# Changing an Antibody Fv Against an Hpt Domain, One Mutant at a Time

The target is an Hpt domain-containing protein from Phyllobacteriaceae, shown here as what may be one domain of a longer chain. Hpt domains are helical proteins that relay phosphate groups in bacterial signalling.

Target sequence: MTQMNDSRTDLIDGRHLDRQTMGDPRLAAELLGMFVVQLDAALRELADAGPQRRIAIAHALKGTARSLGIPAVADCAVALESPLADRTIVDRLSRITALLREEVGRRESHPG

The binder is an antibody Fv, with a heavy chain (HC) and a light chain (LC).

Starting binder: VH: QVQLQQSGPELVRPGVSVKISCKGSGYTLTNALSHWVKQSHAESLEWIGVILPRSGKTNYNQKFKDKATMTVDISSSTAYLELARLTSEDSAIYYCARHYFPDVFRLYWGQGTLVTVSS VL: DIVMTQTPKFLLVSAGDKVTITCKASQSAGLLVTWYQQKPGQSPKLLIYYMDIRFAGVPDRFTGSGYGTDFTFTISTVQAEDLAVYFCQQTYDPVLTFGGGTKVEIK

Backbone model:
């Protein structure tokens, strides 16, 4: 039985994000917040997307997730590129987005 | 549409300094990371450093730490590279490049600025 | 610093050939390798970032692969317009470094 660890430190690769933002915690919080907005928009579009549009959305999400150090989203994006993709992957992405939104809120409340 | 316009070519004597500008349009500078790259010849790209305009924080390639100074003017969306105590080794094309948010992963390049140091 | 050793330095090929360029990193760069194309007289253009993700508008014939210290860039069916110098770059280390470049010419 595989159970996802609920630790927030597993969601974001903090060393990678720190490198990408030159150690600026406000910039990190802003980038993560922008990504949450992107994810919310992507989730709405994925509800009705055909396969070609789904793959394009997934490709964009994969690039951003890897660049920010969010492997769980990148993994969902890889799975969404598959012709075998189904609703369970979108549901998982939705749950990850909610966790990421909480982490953004913590960073905005406790910068540094 | 993002465009980066660099200042024109410089022909200078050894020992002087030059300041290269890179003006952006289409995005605000506060939502970018600004990089500078030296190209001495077609197969030689060297990263000089990066500046975060919001804070002024810089990270330099150690090779250029005593040669180059990066600054920004946020109000004009312009990044600057100053090169000090020029020698013939500094003759090169200098590029600015920017990552713009939310497209943090798209790198946009300026057209390059040729610096020629006459010996 | 992470040294990027790019090979070969020069390729002369025919249209339709497969081009393969490699970069070896002196220490792990994970997946954080970017590939650029620089045509004569032009600025570098982003082709592939984060090892295997094509930038928007980049044709399918350009692909990247690799992990850790060994990275490969491929043009599956080279075309006359692909005449350029190609560079790898690692973005894992705070001090970014480029490979030495590969000049691709079409005969």
């Amino acid at each position: 039985m595989t159970q996802m660890n609920d630790s927030r430190t597993d969601l974001i690769d903090g060393r990678h994000l720190d490198r990408q933002t030159m150690g600026d915690p406000r910039l990190a919080a802003e980038l993560l917040g922008m990504f949450v907005v992107q994810l919310d928009a992507a989730l709405r579009e994925l509800a009705d997307a055909g396969p070609q549009r789904r793959i394009a959305i997934a490709h964009a999400l994969k690039g951003t997730a890897r660049s920010l150090g969010i492997p769980a989203v990148a993994d969902c994006a890889v799975a969404l590129e598959s012709p075998l993709a189904d609703r369970t992957i979108v549901d998982r992405l939705s749950r990850i987005t909610a966790l990421l939104r909480e982490e953004v809120g913590r960073r905005e409340s406790h910068p540094g | 549409q993002v465009q980066l316009q660099q200042s024109g070519p410089e022909l200078v004597r050894p020992g002087v300094s030059v300041k290269i500008s890179c003006k952006g349009s289409g995005y605000t500078l506060t939502n970018a990371l600004s990089h500078w790259v030296k190209q001495s010849h077609a197969e030689s790209l060297e990263w000089i450093g990066v500046i975060l305009p919001r804070s002024g924080k810089t990270n330099y390639n150690q090779k250029f730490k005593d040669k180059a100074t990066m600054t920004v003017d946020i109000s004009s969306s312009t990044a600057y590279l100053e090169l000090a105590r020029l020698t013939s080794e500094d003759s090169a094309i200098y590029y600015c490049a920017r990552h713009y948010f939310p497209d943090v992963f798209r790198l946009y390049w300026g057209q390059g600025t040729l610096v020629t140091v006459s010996s | 610093d992470i040294v990027m050793t790019q090979t070969p330095k020069f390729l002369l090929v025919s249209a339709g050939d497969k081009v393969t360029i490699t970069c070896k990193a002196s220490q792990s760069a994970g997946l954080l390798v970017t590939w650029y194309q620089q045509k004569p007289g032009q600025s570098p253009k982003l082709l592939i970032y984060y090892m295997d993700i094509r930038f928007a508008g980049v044709p399918d014939r350009f692909t990247g692969s690799g992990y850790g210290t060994d990275f490969t860039f491929t043009i599956s069916t080279v075309q006359a317009e692909d005449l350029a110098v190609y560079f790898c770059q690692q973005t894992y280390d705070p001090v970014l470094t480029f490979g030495g470049g590969t000049k691709v010419e079409i005969k």

Residues are numbered sequentially along each chain as shown. No laboratory measurement lies behind what follows: a computer model predicted the structures, and its view of each interface decided every outcome.

The target site is mostly helical. One part offers greasy side chains, M22, L27, L31 and M34, with the acids D24 and E30 among them. The other is rich in positive charge, with R19, K62 and R66 near H16 and H59. In the starting model, HC covered mainly the first part: V50 and L52 packed on M22, R54 paired with E30, and F101 lay on L31 and M34. LC covered mainly the second: D52 formed a salt bridge with R66, I53 packed on H59 and K62, and Y92 met R19.

Each mutant below was compared with the parent sequence, meaning the best design up to that point.

## 1. LC Y50R

LC Y50, in CDR-L2, packed its aromatic ring on the target's R66. The change put a long, positively charged side chain there instead.

The mutant was less likely to bind, by the model, so the parent sequence stayed as it was. R50 had no reliably placed contacts. A likely reason is charge: arginine beside the target's R66 sets like against like.

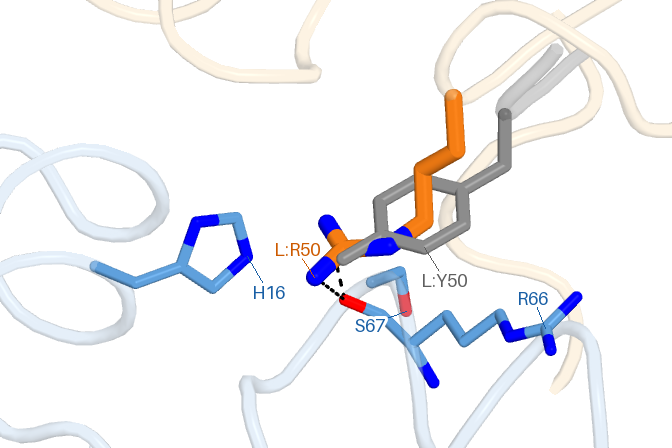
Close-up of LC Y50R, with the old tyrosine in gray, the new arginine in orange and the target's H16, R66 and S67 in blue. The close-ups each come from a single predicted structure, whose polar contacts are dashed; only those that persist from model to model count as bonds in the text.

## 2. HC F101V + LC Y50D

HC F101, in CDR-H3, packed on the target's L31 and M34; valine is smaller and not aromatic. LC Y50 again faced R66, this time replaced by an acid.

Predicted binding was essentially unchanged, and neither change was kept. V101 still packed on M34 but no longer on L31. D50 packed on R66 and hydrogen-bonded to it through its own backbone. An acid is plausibly easier to accommodate beside R66 than a base, though the pairing leaves each change's own effect unknown.

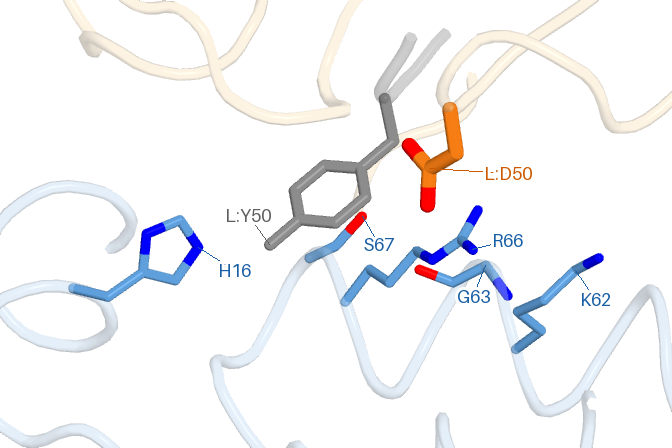
Close-up of LC Y50D, showing the target's H16, K62, G63, R66 and S67.

## 3. HC N31Y + HC L33K

Both positions lie in CDR-H1. N31 had no lasting contact with the target, and L33 only grazed Q20 and L27. The mutant placed an aromatic residue at the first and a charged one at the second.

This pair was predicted to be helpful, and both changes entered the parent sequence. Y31 packed on L27, E30 and M34 and hydrogen-bonded to E30. The side chain of K33 hydrogen-bonded to Q20, at both its side chain and its backbone. Tyrosine probably suited a patch that is part greasy, part polar, while lysine could satisfy a polar neighbor that leucine could not. How the gain divides between them is unknown.

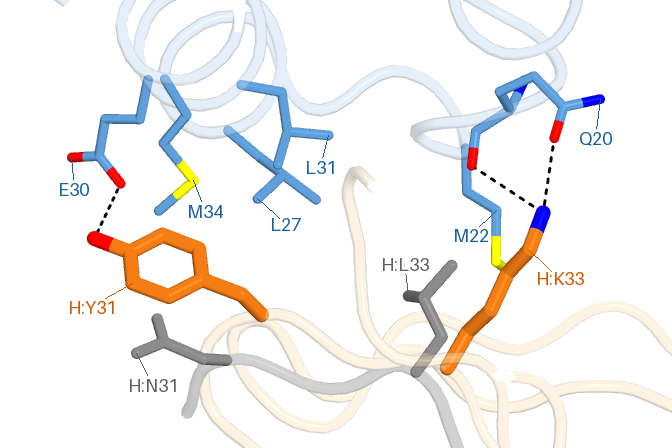
Close-up of HC N31Y and HC L33K, with the target's Q20, M22, L27, E30, L31 and M34.

## 4. HC K57Y + LC Y50W

HC K57, in CDR-H2, packed on the target's M22, and its side chain hydrogen-bonded to the backbone of M22 and G23. LC Y50 packed on R66 and S67. The changes made both side chains large and aromatic.

The calculation strongly disfavored this mutant, and the parent sequence was retained. Neither new residue settled into a dependable position. Losing the lysine's hydrogen bonds and crowding in a bulkier tryptophan may both have hurt, but nothing here separates them.

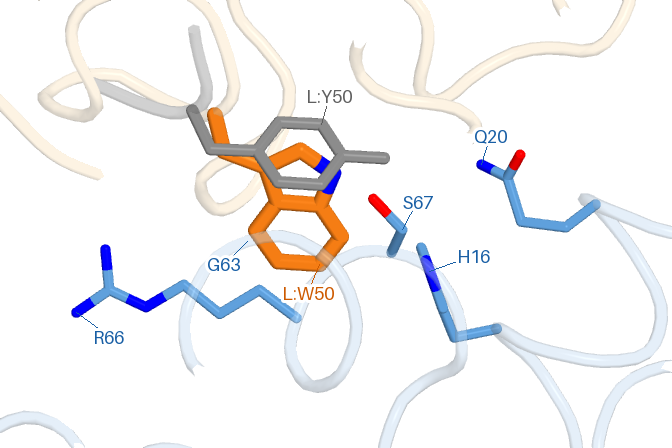
Close-up of LC Y50W, with the target's H16, Q20, G63, R66 and S67.

## 5. HC P102A + LC L31M

HC P102, in CDR-H3, packed on the target's M34. LC L31, in CDR-L1, packed on R66. One change trimmed a side chain; the other swapped one greasy side chain for another.

Together they were predicted to be harmless, with no gain to carry forward. A102 hydrogen-bonded to T64 through its backbone, while M31 kept no lasting contact. The new bond may have offset the lost packing.

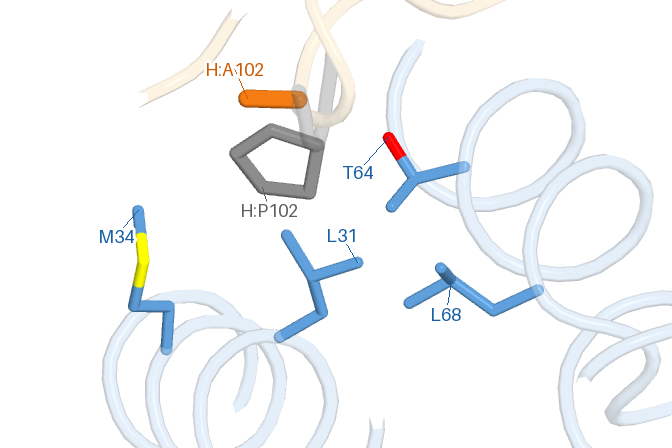
Close-up of HC P102A, with the target's L31, M34, T64 and L68.

## 6. HC K33H + HC P102Q

K33 in CDR-H1 held Q20 of the target by hydrogen bonds, and P102 in CDR-H3 packed on M34. Histidine is shorter than lysine, and glutamine is polar where proline is not.

The mutant was expected to hurt binding badly, and the parent sequence did not change. The model placed neither new side chain with confidence. Histidine may fall short of Q20, and glutamine is a poorer match for greasy M34, but the two effects cannot be told apart.

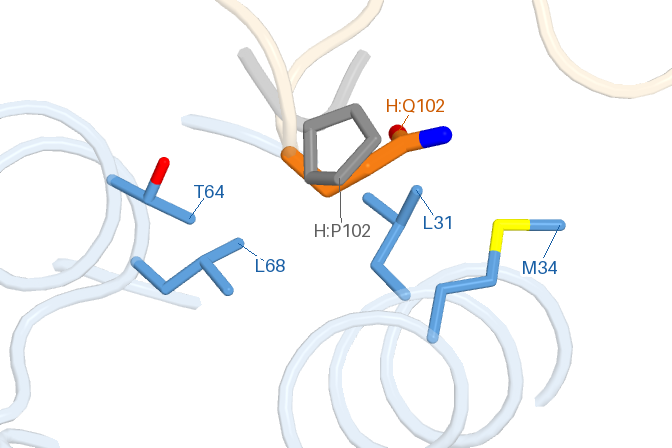
Close-up of HC P102Q, with the target's L31, M34, T64 and L68.

## 7. HC V104S + HC R106F

Both residues sit in CDR-H3. V104 packed on the target's G63, while R106 had no steady contact. The changes made the first small and polar, the second aromatic.

Predicted binding was about level with the parent sequence, which stayed in place. S104 only brushed Q20, and F106 touched nothing consistently. Elsewhere, contacts were traded: HC F101, P102 and D103 gained some, while Y31, K33 and L52 lost others. That exchange is consistent with an even result.

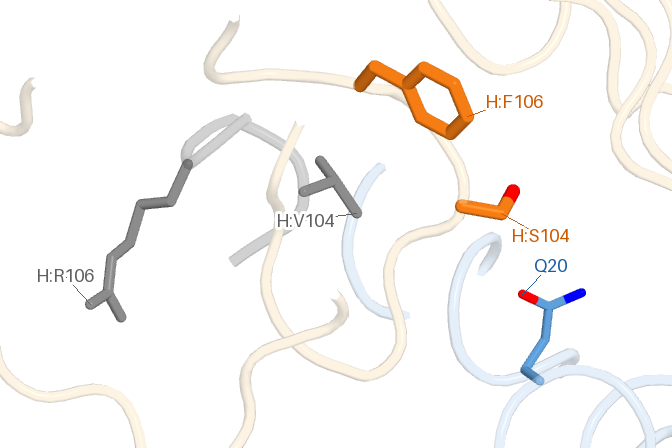
HC V104S and HC R106F, with the old binder laid onto the new pose and the target's Q20 drawn.

## 8. HC V104S + LC P94D

HC V104 still packed on the target's G63. LC P94, in CDR-L3, made only slight contact with R19. Here serine came together with an acid at position 94.

The mutant was more likely to bind, by the model, and both changes were kept. S104 had no lasting contact, but D94 formed a salt bridge with R19. Opposite charges meeting there are the simplest explanation. HC R54 also paired with D24, and LC D52 with K62. Serine had been neutral beside R106F, which hints that D94 mattered more, without proving it.

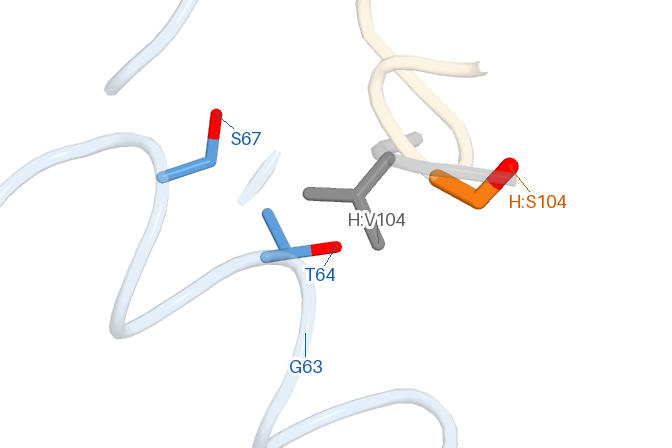
Close-up of HC V104S, with the target's G63, T64 and S67.

## 9. LC L31S + LC L32M

These neighbors lie in CDR-L1. L31 packed on the target's R66, and L32 on H16. Serine is smaller and polar; methionine is greasy like leucine.

The model saw no real difference, so neither change was adopted. S31 scarcely reached R66, while M32 still packed on H16. Keeping a greasy contact at H16 may explain the steadiness, even though LC D52 lost its salt bridge with K62.

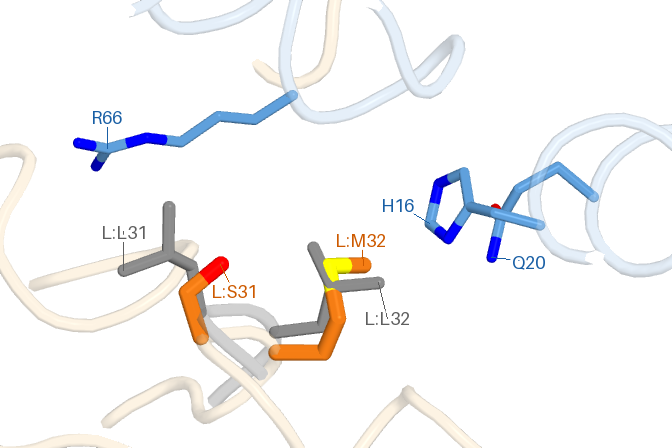
Close-up of LC L31S and LC L32M, with the target's H16, Q20 and R66.

## 10. LC L32Y

L32 packed on the target's H16. This time tyrosine replaced it, with nothing else altered.

The calculation strongly favored the mutant, and Y32 joined the parent sequence. It packed on both H16 and R66, and its side chain hydrogen-bonded to the backbone of R66. A ring with a polar hydroxyl could do both jobs, which leucine and methionine could not. Since the change was made alone, the predicted gain belongs to it.

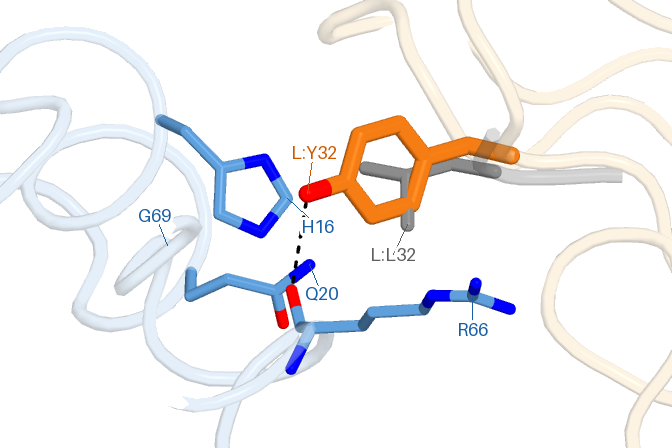
Close-up of LC L32Y, with the target's H16, Q20, R66 and G69.

## 11. HC P102Q + LC I53F

HC P102 now packed on the target's L31 and M34. LC I53, in CDR-L2, packed on H59 and K62. The changes brought a polar side chain to the first position and a larger, aromatic one to the second.

Predicted binding was sharply reduced, and the parent sequence was left alone. Q102 kept M34 but lost L31. F53 held H59 and K62 and added G63, yet LC Y32 lost its hydrogen bond to R66's backbone. Glutamine's poor match to a greasy patch may have contributed, but the share of each change is unresolved.

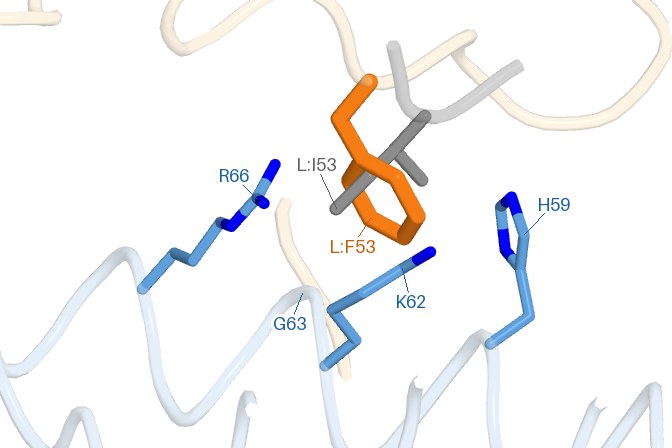
Close-up of LC I53F, with the target's H59, K62, G63 and R66.

## 12. LC D52E

D52, in CDR-L2, formed a salt bridge with the target's R66. Glutamate carries the same charge on a longer side chain.

The mutant was predicted to be harmful, so aspartate remained. E52 actually paired with both K62 and R66, so its own contacts do not explain the loss. However, LC Y32 no longer packed on R66, nor D94 on R19; the extra length may have disturbed these neighbors.

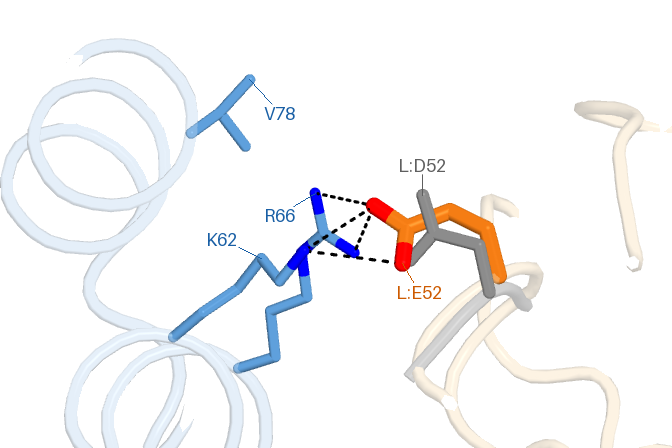
Close-up of LC D52E, with the target's K62, R66 and V78.

## 13. LC Y92F

Y92, in CDR-L3, hydrogen-bonded to the target's R19 through its backbone. Phenylalanine keeps the ring and drops the hydroxyl.

Predicted binding was unchanged, and the parent sequence kept its tyrosine. F92 made only light contact with R19, while HC P102 gained a backbone hydrogen bond to T64. The hydroxyl seems to have mattered little.

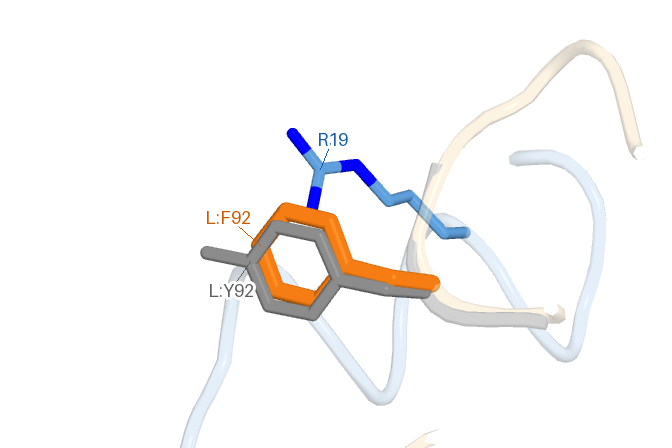
Close-up of LC Y92F, with the target's R19.

## 14. LC R54T

R54, in CDR-L2, hydrogen-bonded to the target's H59 through its backbone. Threonine is shorter and uncharged.

The change was predicted to be harmless, and it was not carried forward. T54 made the same backbone hydrogen bond, which does not depend on the arginine side chain.

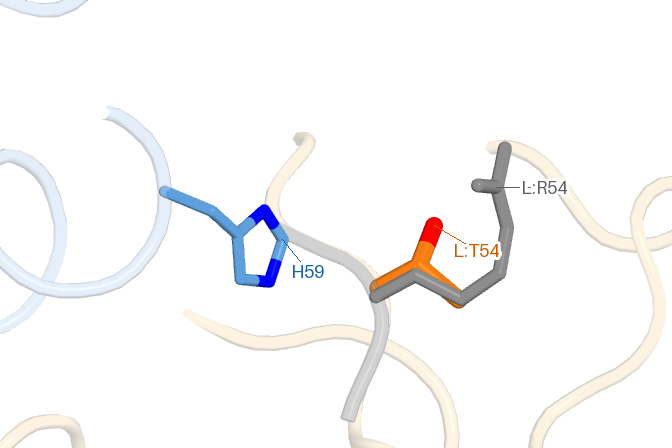
Close-up of LC R54T, with the target's H59.

## 15. HC T28N + LC D52E

HC T28, in CDR-H1, had no steady contact with the target. LC D52 still paired with R66. Asparagine at 28 was joined by glutamate at 52.

This mutant was disfavored by the calculation, and the parent sequence stood. N28 found no contact either. E52 again reached both K62 and R66, while LC Y32 lost its packing on R66 and HC K33 its hydrogen bond to Q20. The result resembles that of D52E alone, so N28 offered no visible rescue.

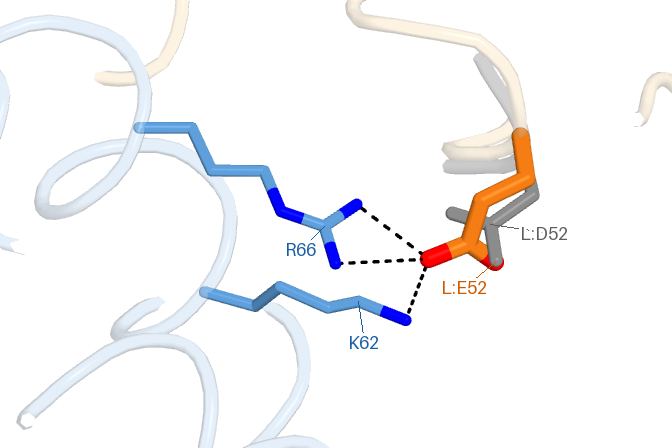
Close-up of LC D52E in the mutant that also carried HC T28N, with the target's K62 and R66.

## The best design

The best design was the parent sequence left after the last mutant: the starting binder with HC N31Y, L33K and V104S, and LC L32Y and P94D. By the model, it was far more likely to bind than the start.

Final binder: VH: QVQLQQSGPELVRPGVSVKISCKGSGYTLTYAKSHWVKQSHAESLEWIGVILPRSGKTNYNQKFKDKATMTVDISSSTAYLELARLTSEDSAIYYCARHYFPDSFRLYWGQGTLVTVSS VL: DIVMTQTPKFLLVSAGDKVTITCKASQSAGLYVTWYQQKPGQSPKLLIYYMDIRFAGVPDRFTGSGYGTDFTFTISTVQAEDLAVYFCQQTYDDVLTFGGGTKVEIK

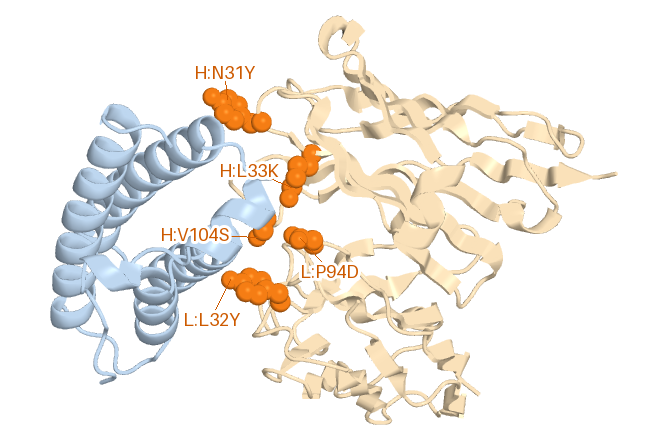
The whole final complex, with the target in pale blue, the binder in pale orange and the side chains that differ from the start as orange spheres.

## What this target wants from a binder

Against the target's greasy helix face, the predictions favor HC Y31, which packs on L27 and M34 and hydrogen-bonds to E30, with K33 beside it to hydrogen-bond with Q20. They were tested as a pair, so their credit is shared. HC P102 is best left nonpolar: alanine was tolerated, while glutamine appeared in two strongly disfavored mutants, each time with a partner.

Against the positive patch, the predictions favor acids of the right length. LC D52 suits R66, and glutamate did worse there both times. LC D94 suits R19, though it arrived with HC S104. At LC 50, a positive charge should be avoided near R66; tyrosine serves well, and aspartate was tolerated alongside another change.

The clearest single lesson is LC Y32, where an aromatic ring with a hydroxyl can serve both H16 and R66. LC 54 and 92 look more forgiving, as threonine and phenylalanine were neutral there. HC K57 and LC I53 are safer left alone, since their replacements appeared only in strongly disfavored pairs, where blame cannot be assigned.